# Varying a minibinder against a UPF0033 domain

The surface this binder covers on its target, a UPF0033 domain-containing protein, is mostly one face of a helix. Proline, methionine and leucines form a greasy patch, with positively charged side chains at one end and a loop bearing acidic residues at the other.

Target sequence: MMSENKLMTHIELDLEQERCPMSLLLVKRAYKALGSNQTLTVRIIDSQSVRDCRSYLIKHKADVQCQQQGEVTVMTIVNKKDSEC

The starting binder, 63 residues long: PNFSFHYSEVVAALSIRELREMQRDAEEYIREQLAGASPREVERQLRRARRFFRAAIARQAAQ

Folding the sequences together gives this model.
């Protein structure tokens, strides 16, 4: 399946069905492709995955905000913006 | 820790190069997480990861 080229400033990644290490690997790939002023929103249920992804993103100086929506953690990731998590 | 690998639409969209890169990262992660585990348990988890990525690569190559 070929991904369409998107011109949006907001990219979504649903990882509710993913666990370690796939969730971390997919977030790493998505973040490396994230351009300036683009926002990546990731949905994760697995708590270990949230910890792994947050640690990776903070180490790589991303702005990360986390919100809990029931059992789902919604991570909002911005390249070069303030973060709150 | 439990490691999970399953074929999904996200995985299906990855190139062979991306899948090989992810396999190497997954093996490194497994070794880090299981640094205190027995060699037998480490090898078991590495075999599971290798089997998954080889199958995903084979599917991609057949397209």
């Amino acid at each position: 399946m070929m991904s369409e080229n998107k011109l949006m400033t907001h990219i979504e990644l649903d990882l509710e069905q993913e666990r370690c290490p796939m969730s971390l690997l997919l977030v790493k790939r998505a973040y490396k492709a994230l351009g300036s002023n683009q926002t990546l929103t990731v949905r994760i249920i697995d708590s270990q995955s949230v910890r792994d992804c947050r640690s990776y993103l903070i180490k790589h100086k991303a702005d990360v905000q986390c919100q809990q929506q029931g059992e789902v953690t919604v991570m909002t990731i911005v390249n070069k913006k303030d973060s709150e998590c | 820790p439990n490691f999970s690998f399953h074929y999904s639409e996200v995985v299906a969209a990855l190139s062979i190069r991306e899948l090989r890169e992810m396999q190497r990262d997954a093996e490194e992660y497994i070794r880090e997480q299981l640094a205190g585990a027995s060699p037998r348990e480490v090898e078991r988890q590495l075999r599971r990861a290798r089997r998954f990525f080889r199958a995903a690569i084979a599917r991609q190559a057949a397209q």

Every structure and every verdict on binding here came from computation, with nothing measured at the bench. Each step applied a few changes to the running best, and the positions in the headings are the binder's.

## Step 1: L to W at position 14, A to W at position 26

The binder's loop residue L14 rested against target R29, while A26, in helix 2, grazed target P21 and L25. With tryptophan at both sites, predicted affinity was far lower. No reliable pose emerged, perhaps because one or both bulky rings lacked room.

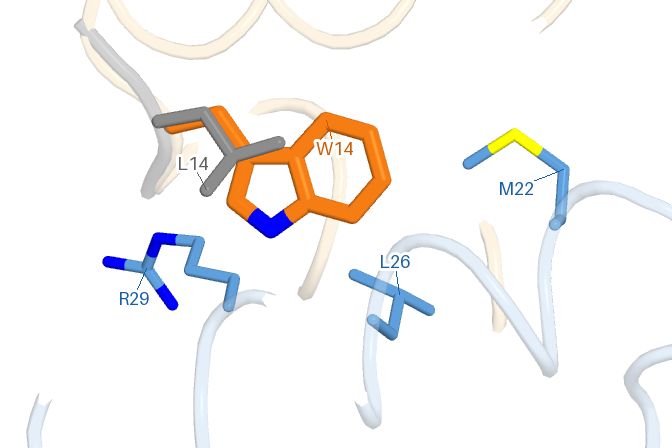
L to W at position 14, overlaid on the earlier pose near target M22, L26 and R29, with the old side chain gray, the new one orange and target residues blue. Dashes in these pictures mark polar contacts in a single prediction; the text counts only contacts that most of the models share.

## Step 2: S to A at position 4, F to M at position 5

In the binder's opening loop, S4 touched target R19 and shared a backbone hydrogen bond with target C20. F5 covered target P21 and M22. Computed binding went down sharply. The binder could not be placed with confidence, leaving the role of each change unclear.

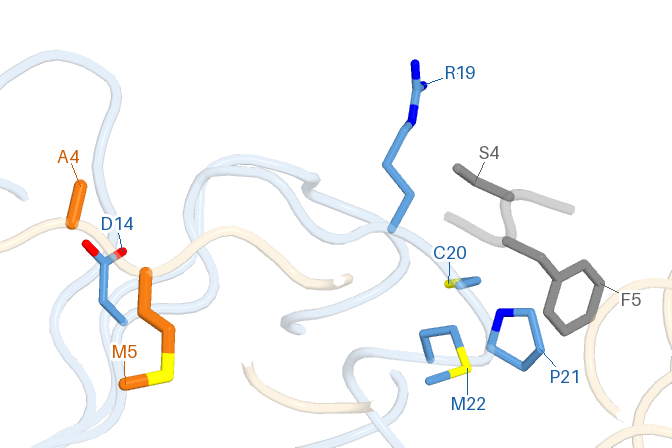
The changes at positions 4 and 5, overlaid on the earlier pose near target R19 through M22.

## Step 3: F to R at position 3, M to S at position 22

Binder F3 lay against target P21, and binder M22, in helix 2, met target L25 and L26. The variant came out far behind in the prediction, with no dependable pose. Trading two greasy side chains for polar ones probably left the hydrophobic patch poorly covered.

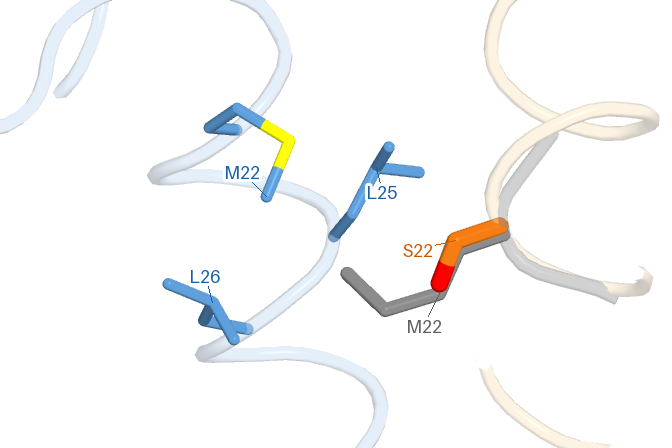
M to S at position 22, overlaid on the earlier pose near target M22, L25 and L26.

## Step 4: V to H at position 10, A to V at position 26, E to V at position 41

Binder V10, in helix 1, touched target L26. A26 skimmed target P21 and L25, and E41, in helix 3, had no lasting contact. Predicted affinity was higher, and all three changes entered the running best.

H10 hydrogen-bonded to the backbone of target D14 and touched target L15, E18 and L26. V26 met target L25, V41 stayed out of contact, and binder S4 lost its backbone bond. The polar link from position 10 may have helped, though it was not tested alone.

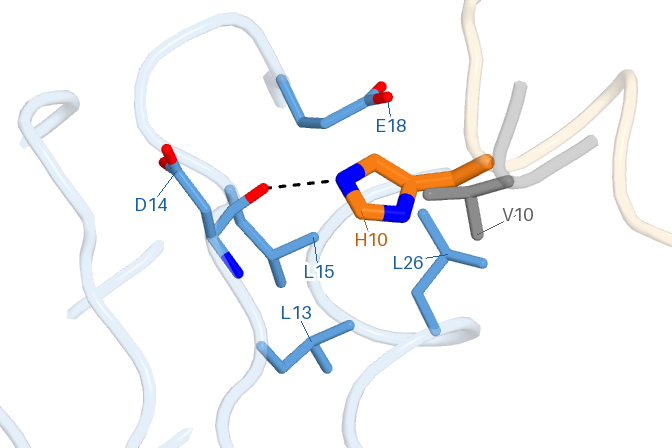
V to H at position 10, with target D14, L15, E18 and L26.

## Step 5: S to R at position 8, M to K at position 22, D to Q at position 25

Binder S8 hydrogen-bonded to target E18, and binder M22 contacted target M22, L25 and L26. D25 touched target L25 and formed a salt bridge with target K28. The trio was predicted to be very harmful and gave no trustworthy pose. Adding positive charge while removing an acid plausibly suited this greasy, partly basic helix badly.

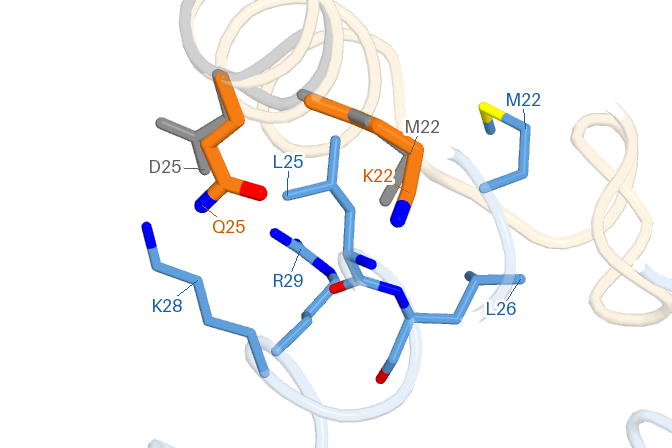
The changes at positions 22 and 25, overlaid on the earlier pose near target L25, L26 and K28.

## Step 6: H to V at position 10, M to Y at position 22

Binder H10 held the backbone of target D14, while binder M22 sat on the greasy patch. Computed binding fell steeply. V10 touched only target L26, and Y22 met target L25 and R29 but missed L26. Binder S4 regained its backbone bond, apparently too little to offset the lost contacts.

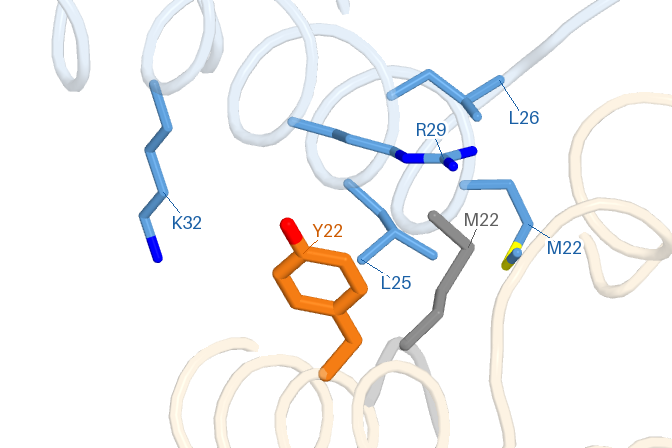
M to Y at position 22, with target M22, L25, L26 and R29.

## Step 7: H to N at position 10, A to M at position 49

Besides bonding to target D14, binder H10 touched target L15, E18 and L26. A49, in helix 3, had no regular partner on the target. This pair came out ahead in the prediction and was carried forward.

N10 kept the D14 bond and added one to target E18, binder S4 recovered its backbone bond, and M49 stayed off the interface. Asparagine's amide can both donate and accept hydrogen bonds, which may suit this loop, although an indirect effect of M49 remains possible.

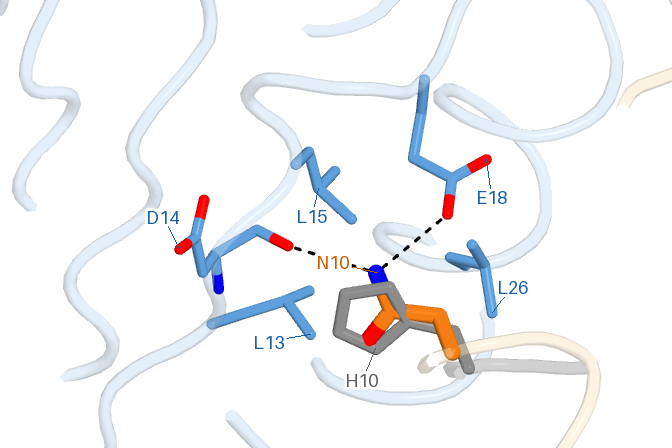
H to N at position 10, with target D14, E18 and L26.

## Step 8: E to D at position 18, F to V at position 53

Binder E18, in helix 2, formed a salt bridge with target R29, and F53 reached from helix 3 to target M22. Predicted affinity was much lower. D18 preserved the bridge, but V53 lost contact and binder D25 slipped off target L25. Reduced packing seems the likelier cause.

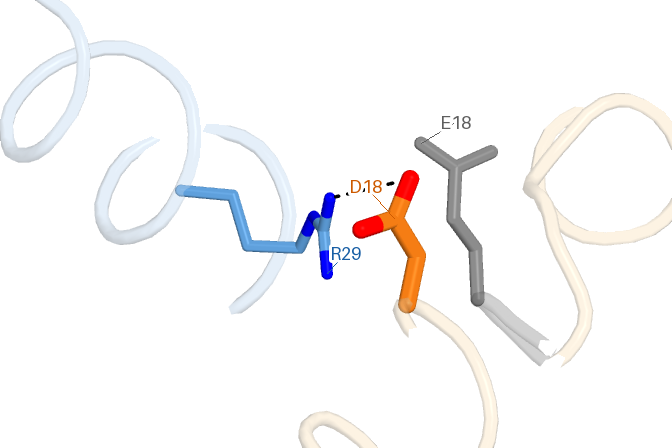
E to D at position 18, with target R29.

## Step 9: F to W at positions 3 and 5

Both binder phenylalanines leaned on target P21. Enlarging them was predicted to be harmless but no real help, so the running best stayed. W3 added target C20 and W5 added target M22, while binder M22 and D25 let go of target L25. Gains and losses may have cancelled.

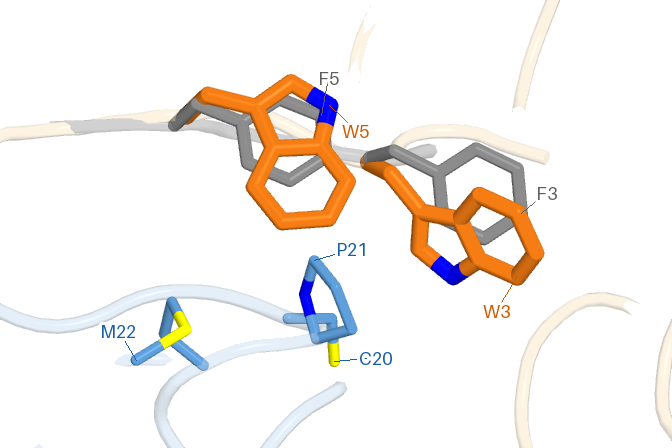
F to W at positions 3 and 5, with target C20, P21 and M22.

## Step 10: M to Y at position 22, Y to K at position 29

Binder M22 covered target M22, L25 and L26, and Y29, further along helix 2, covered target P21 and L24. The prediction put this variant far behind. The pose shifted: Y22 met target P21, M22 and L25, K29 hardly reached the target, and binder F3 and S4 lost their contacts. The original pair may help seat the helix.

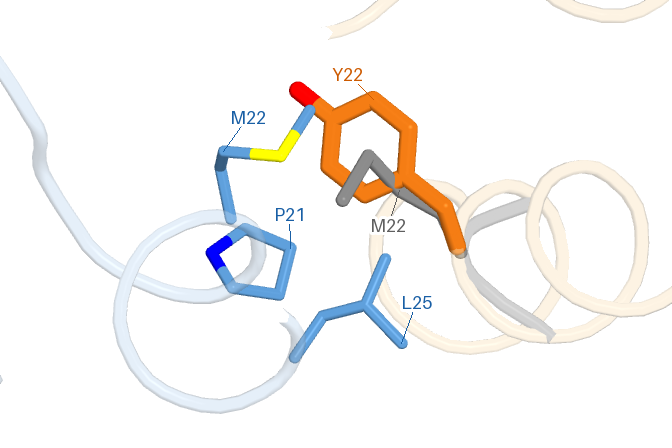
M to Y at position 22 near target P21, M22 and L25, with the old binder overlaid on the new pose.

## Step 11: F to D at position 3, N to M at position 10

Binder F3 touched target P21, and N10 hydrogen-bonded to target D14 and E18. Computed binding dropped a long way, and no convincing pose remained. Methionine cannot reproduce the amide's bonds, and aspartate is a poor partner for proline's ring, so either could have contributed.

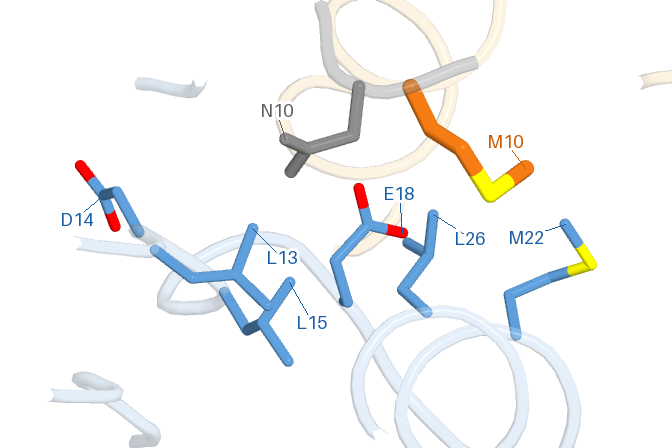
N to M at position 10, overlaid on the earlier pose near target D14, E18 and L26.

## Step 12: E to G at position 18, V to A at position 26

Binder E18 paired with the charge of target R29, and V26 pressed on target L25. Computed binding went up, making this the running best.

G18 scarcely touched target R29, which now met binder M22 and had a salt bridge to binder E21. A26 still reached target L25, and binder V11 gained target M22, though S4 lost its backbone bond. Smaller side chains may have let the binder settle differently, but the contacts offer no clear explanation.

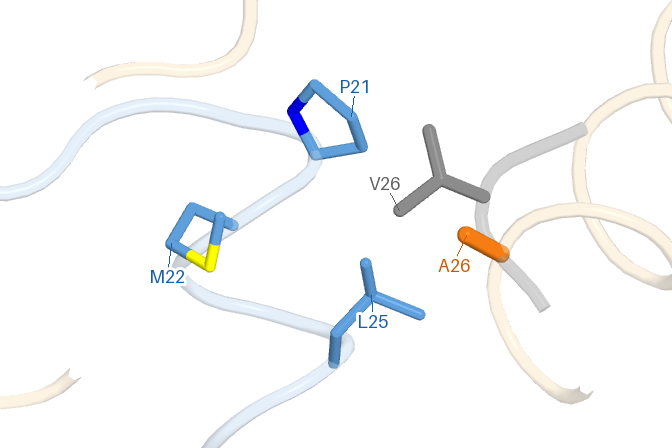
V to A at position 26, with target P21, M22 and L25.

## Step 13: S to P at position 4, N to R at position 10, M to A at position 49

Binder S4 only brushed target C20 and P21, N10 bonded to target D14 and E18, and M49 lay off the interface. Together the changes were predicted to be very harmful. P4 touched target P21, and R10 kept the D14 bond and formed a salt bridge with target E18. However, R10 missed target L26 and binder S8 lost its bond to target E18, suggesting that arginine disturbed the local arrangement.

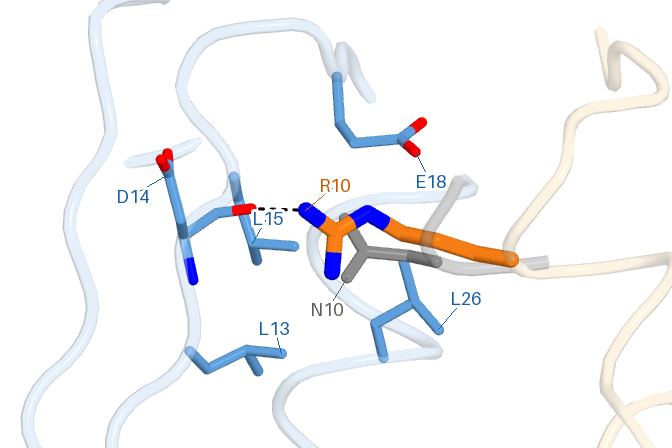
N to R at position 10, with target D14, L15, E18 and L26.

## Step 14: F to M at position 5, L to W at position 14

Binder F5 lay over target P21 and M22, and L14 against target R29. Predicted affinity ended up far lower. Both replacements kept those partners and W14 added target L26, but binder N10 lost its bond to target D14. The large ring may have nudged helix 1 out of position.

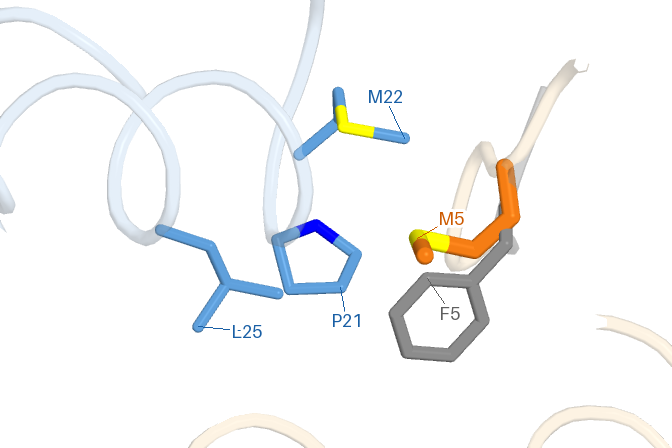
F to M at position 5, with target P21, M22 and L25.

## Step 15: M to W at position 22, D to W at position 25, A to R at position 26

Binder M22 touched target L25, L26 and R29, D25 bridged to target K28 and K32, and A26 met target L25. In the prediction, the variant trailed by a wide margin and found no reliable pose. Crowding along helix 2 and the loss of an acid are both plausible reasons.

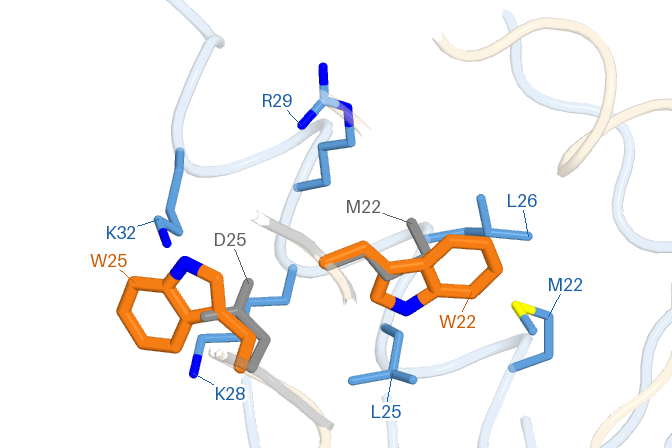
The tryptophan changes at positions 22 and 25, overlaid on the earlier pose near target L25, K28, R29 and K32.

## Step 16: F to W at position 5, H to P at position 6

Binder F5 contacted target P21 and M22, while H6 just grazed the latter. Computed binding was essentially unchanged, and neither change was kept. W5 extended to target L25 as binder A26 lost that contact, and P6 had no stable partner. Position 5 again seemed to tolerate a larger aromatic ring.

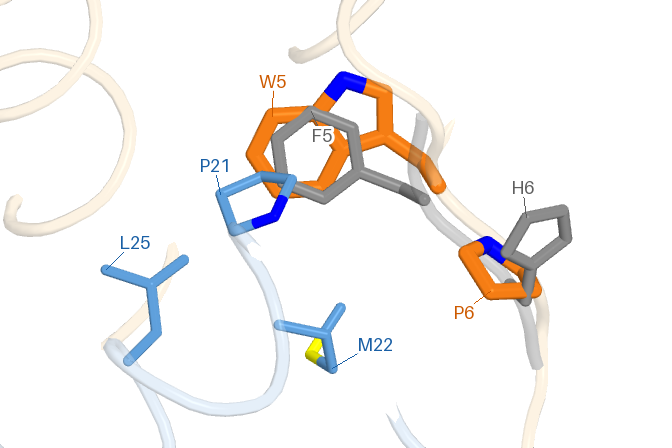
The changes at positions 5 and 6, with target P21, M22 and L25.

## Step 17: Y to E at position 7, N to Q at position 10, G to E at position 18

Binder Y7 had no persistent contact, N10 bonded to target D14 and E18, and G18 hardly met target R29. Predicted affinity was much lower. E7 stayed off the target, and Q10 bonded only to D14, perhaps being too long to make both bonds. Binder E18 regained its bridge to target R29, but binder E21 lost its own.

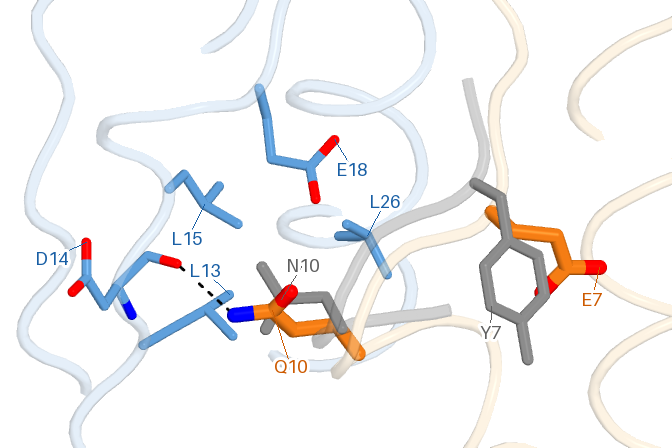
The changes at positions 7 and 10, with target D14, E18 and L26.

## Step 18: F to I at position 5, N to H at position 10, F to A at position 52

Binder F5 covered target P21 and M22, N10 made its two hydrogen bonds, and F52, in helix 3, touched target M22. Computed binding went down heavily. I5 lost target P21, H10 lacked the bond to target E18, and A52 fell out of contact. Thinner coverage of the greasy patch probably contributed.

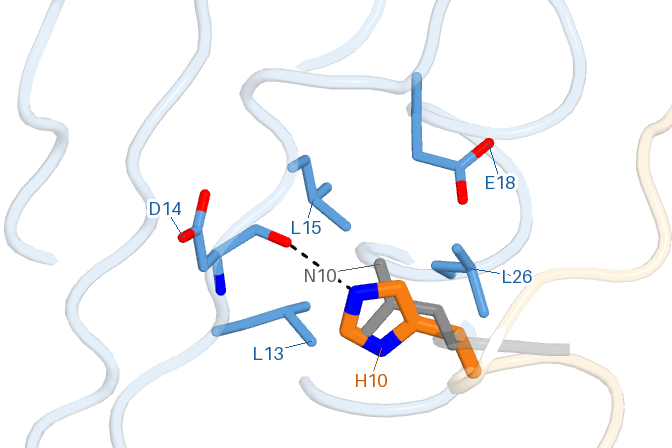
N to H at position 10, with target D14, L15, E18 and L26.

## The best design and what the target wants

The design from step 12 was the best overall, with predicted affinity far higher than the start's. It carried V to N at position 10, E to G at position 18, E to V at position 41 and A to M at position 49.

Its sequence: PNFSFHYSENVAALSIRGLREMQRDAEEYIREQLAGASPRVVERQLRRMRRFFRAAIARQAAQ

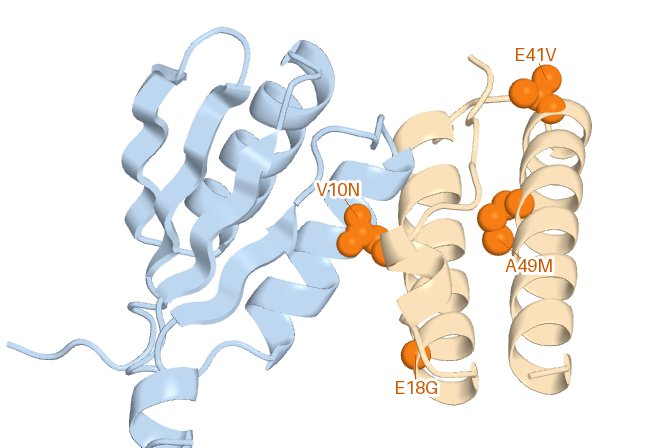
The whole final complex, with the target pale blue, the binder pale orange and side chains that differ from the start as orange spheres.

Because changes came in groups, preferences at single positions are inferences. The predictions favor hydrophobic cover for the target's P21 to L26 patch: an aromatic ring at binder position 5, methionine at 22, a small alanine or valine at 26 and tyrosine at 29, supported by V11 and the phenylalanines at 52 and 53.

At the edges, they favor asparagine at binder position 10 to bond with the target's D14 backbone and E18, helped by S8. Acids at binder positions 21, 25 and 28 meet the target's basic K28, R29 and K32, with binder L14 also resting on R29, while an acid at 18 appears unnecessary.

The predictions argue against tryptophan at binder position 14, bulky residues at 25 and 26, polar or aromatic replacements at 22, and stripping the aromatic rings that surround the greasy patch.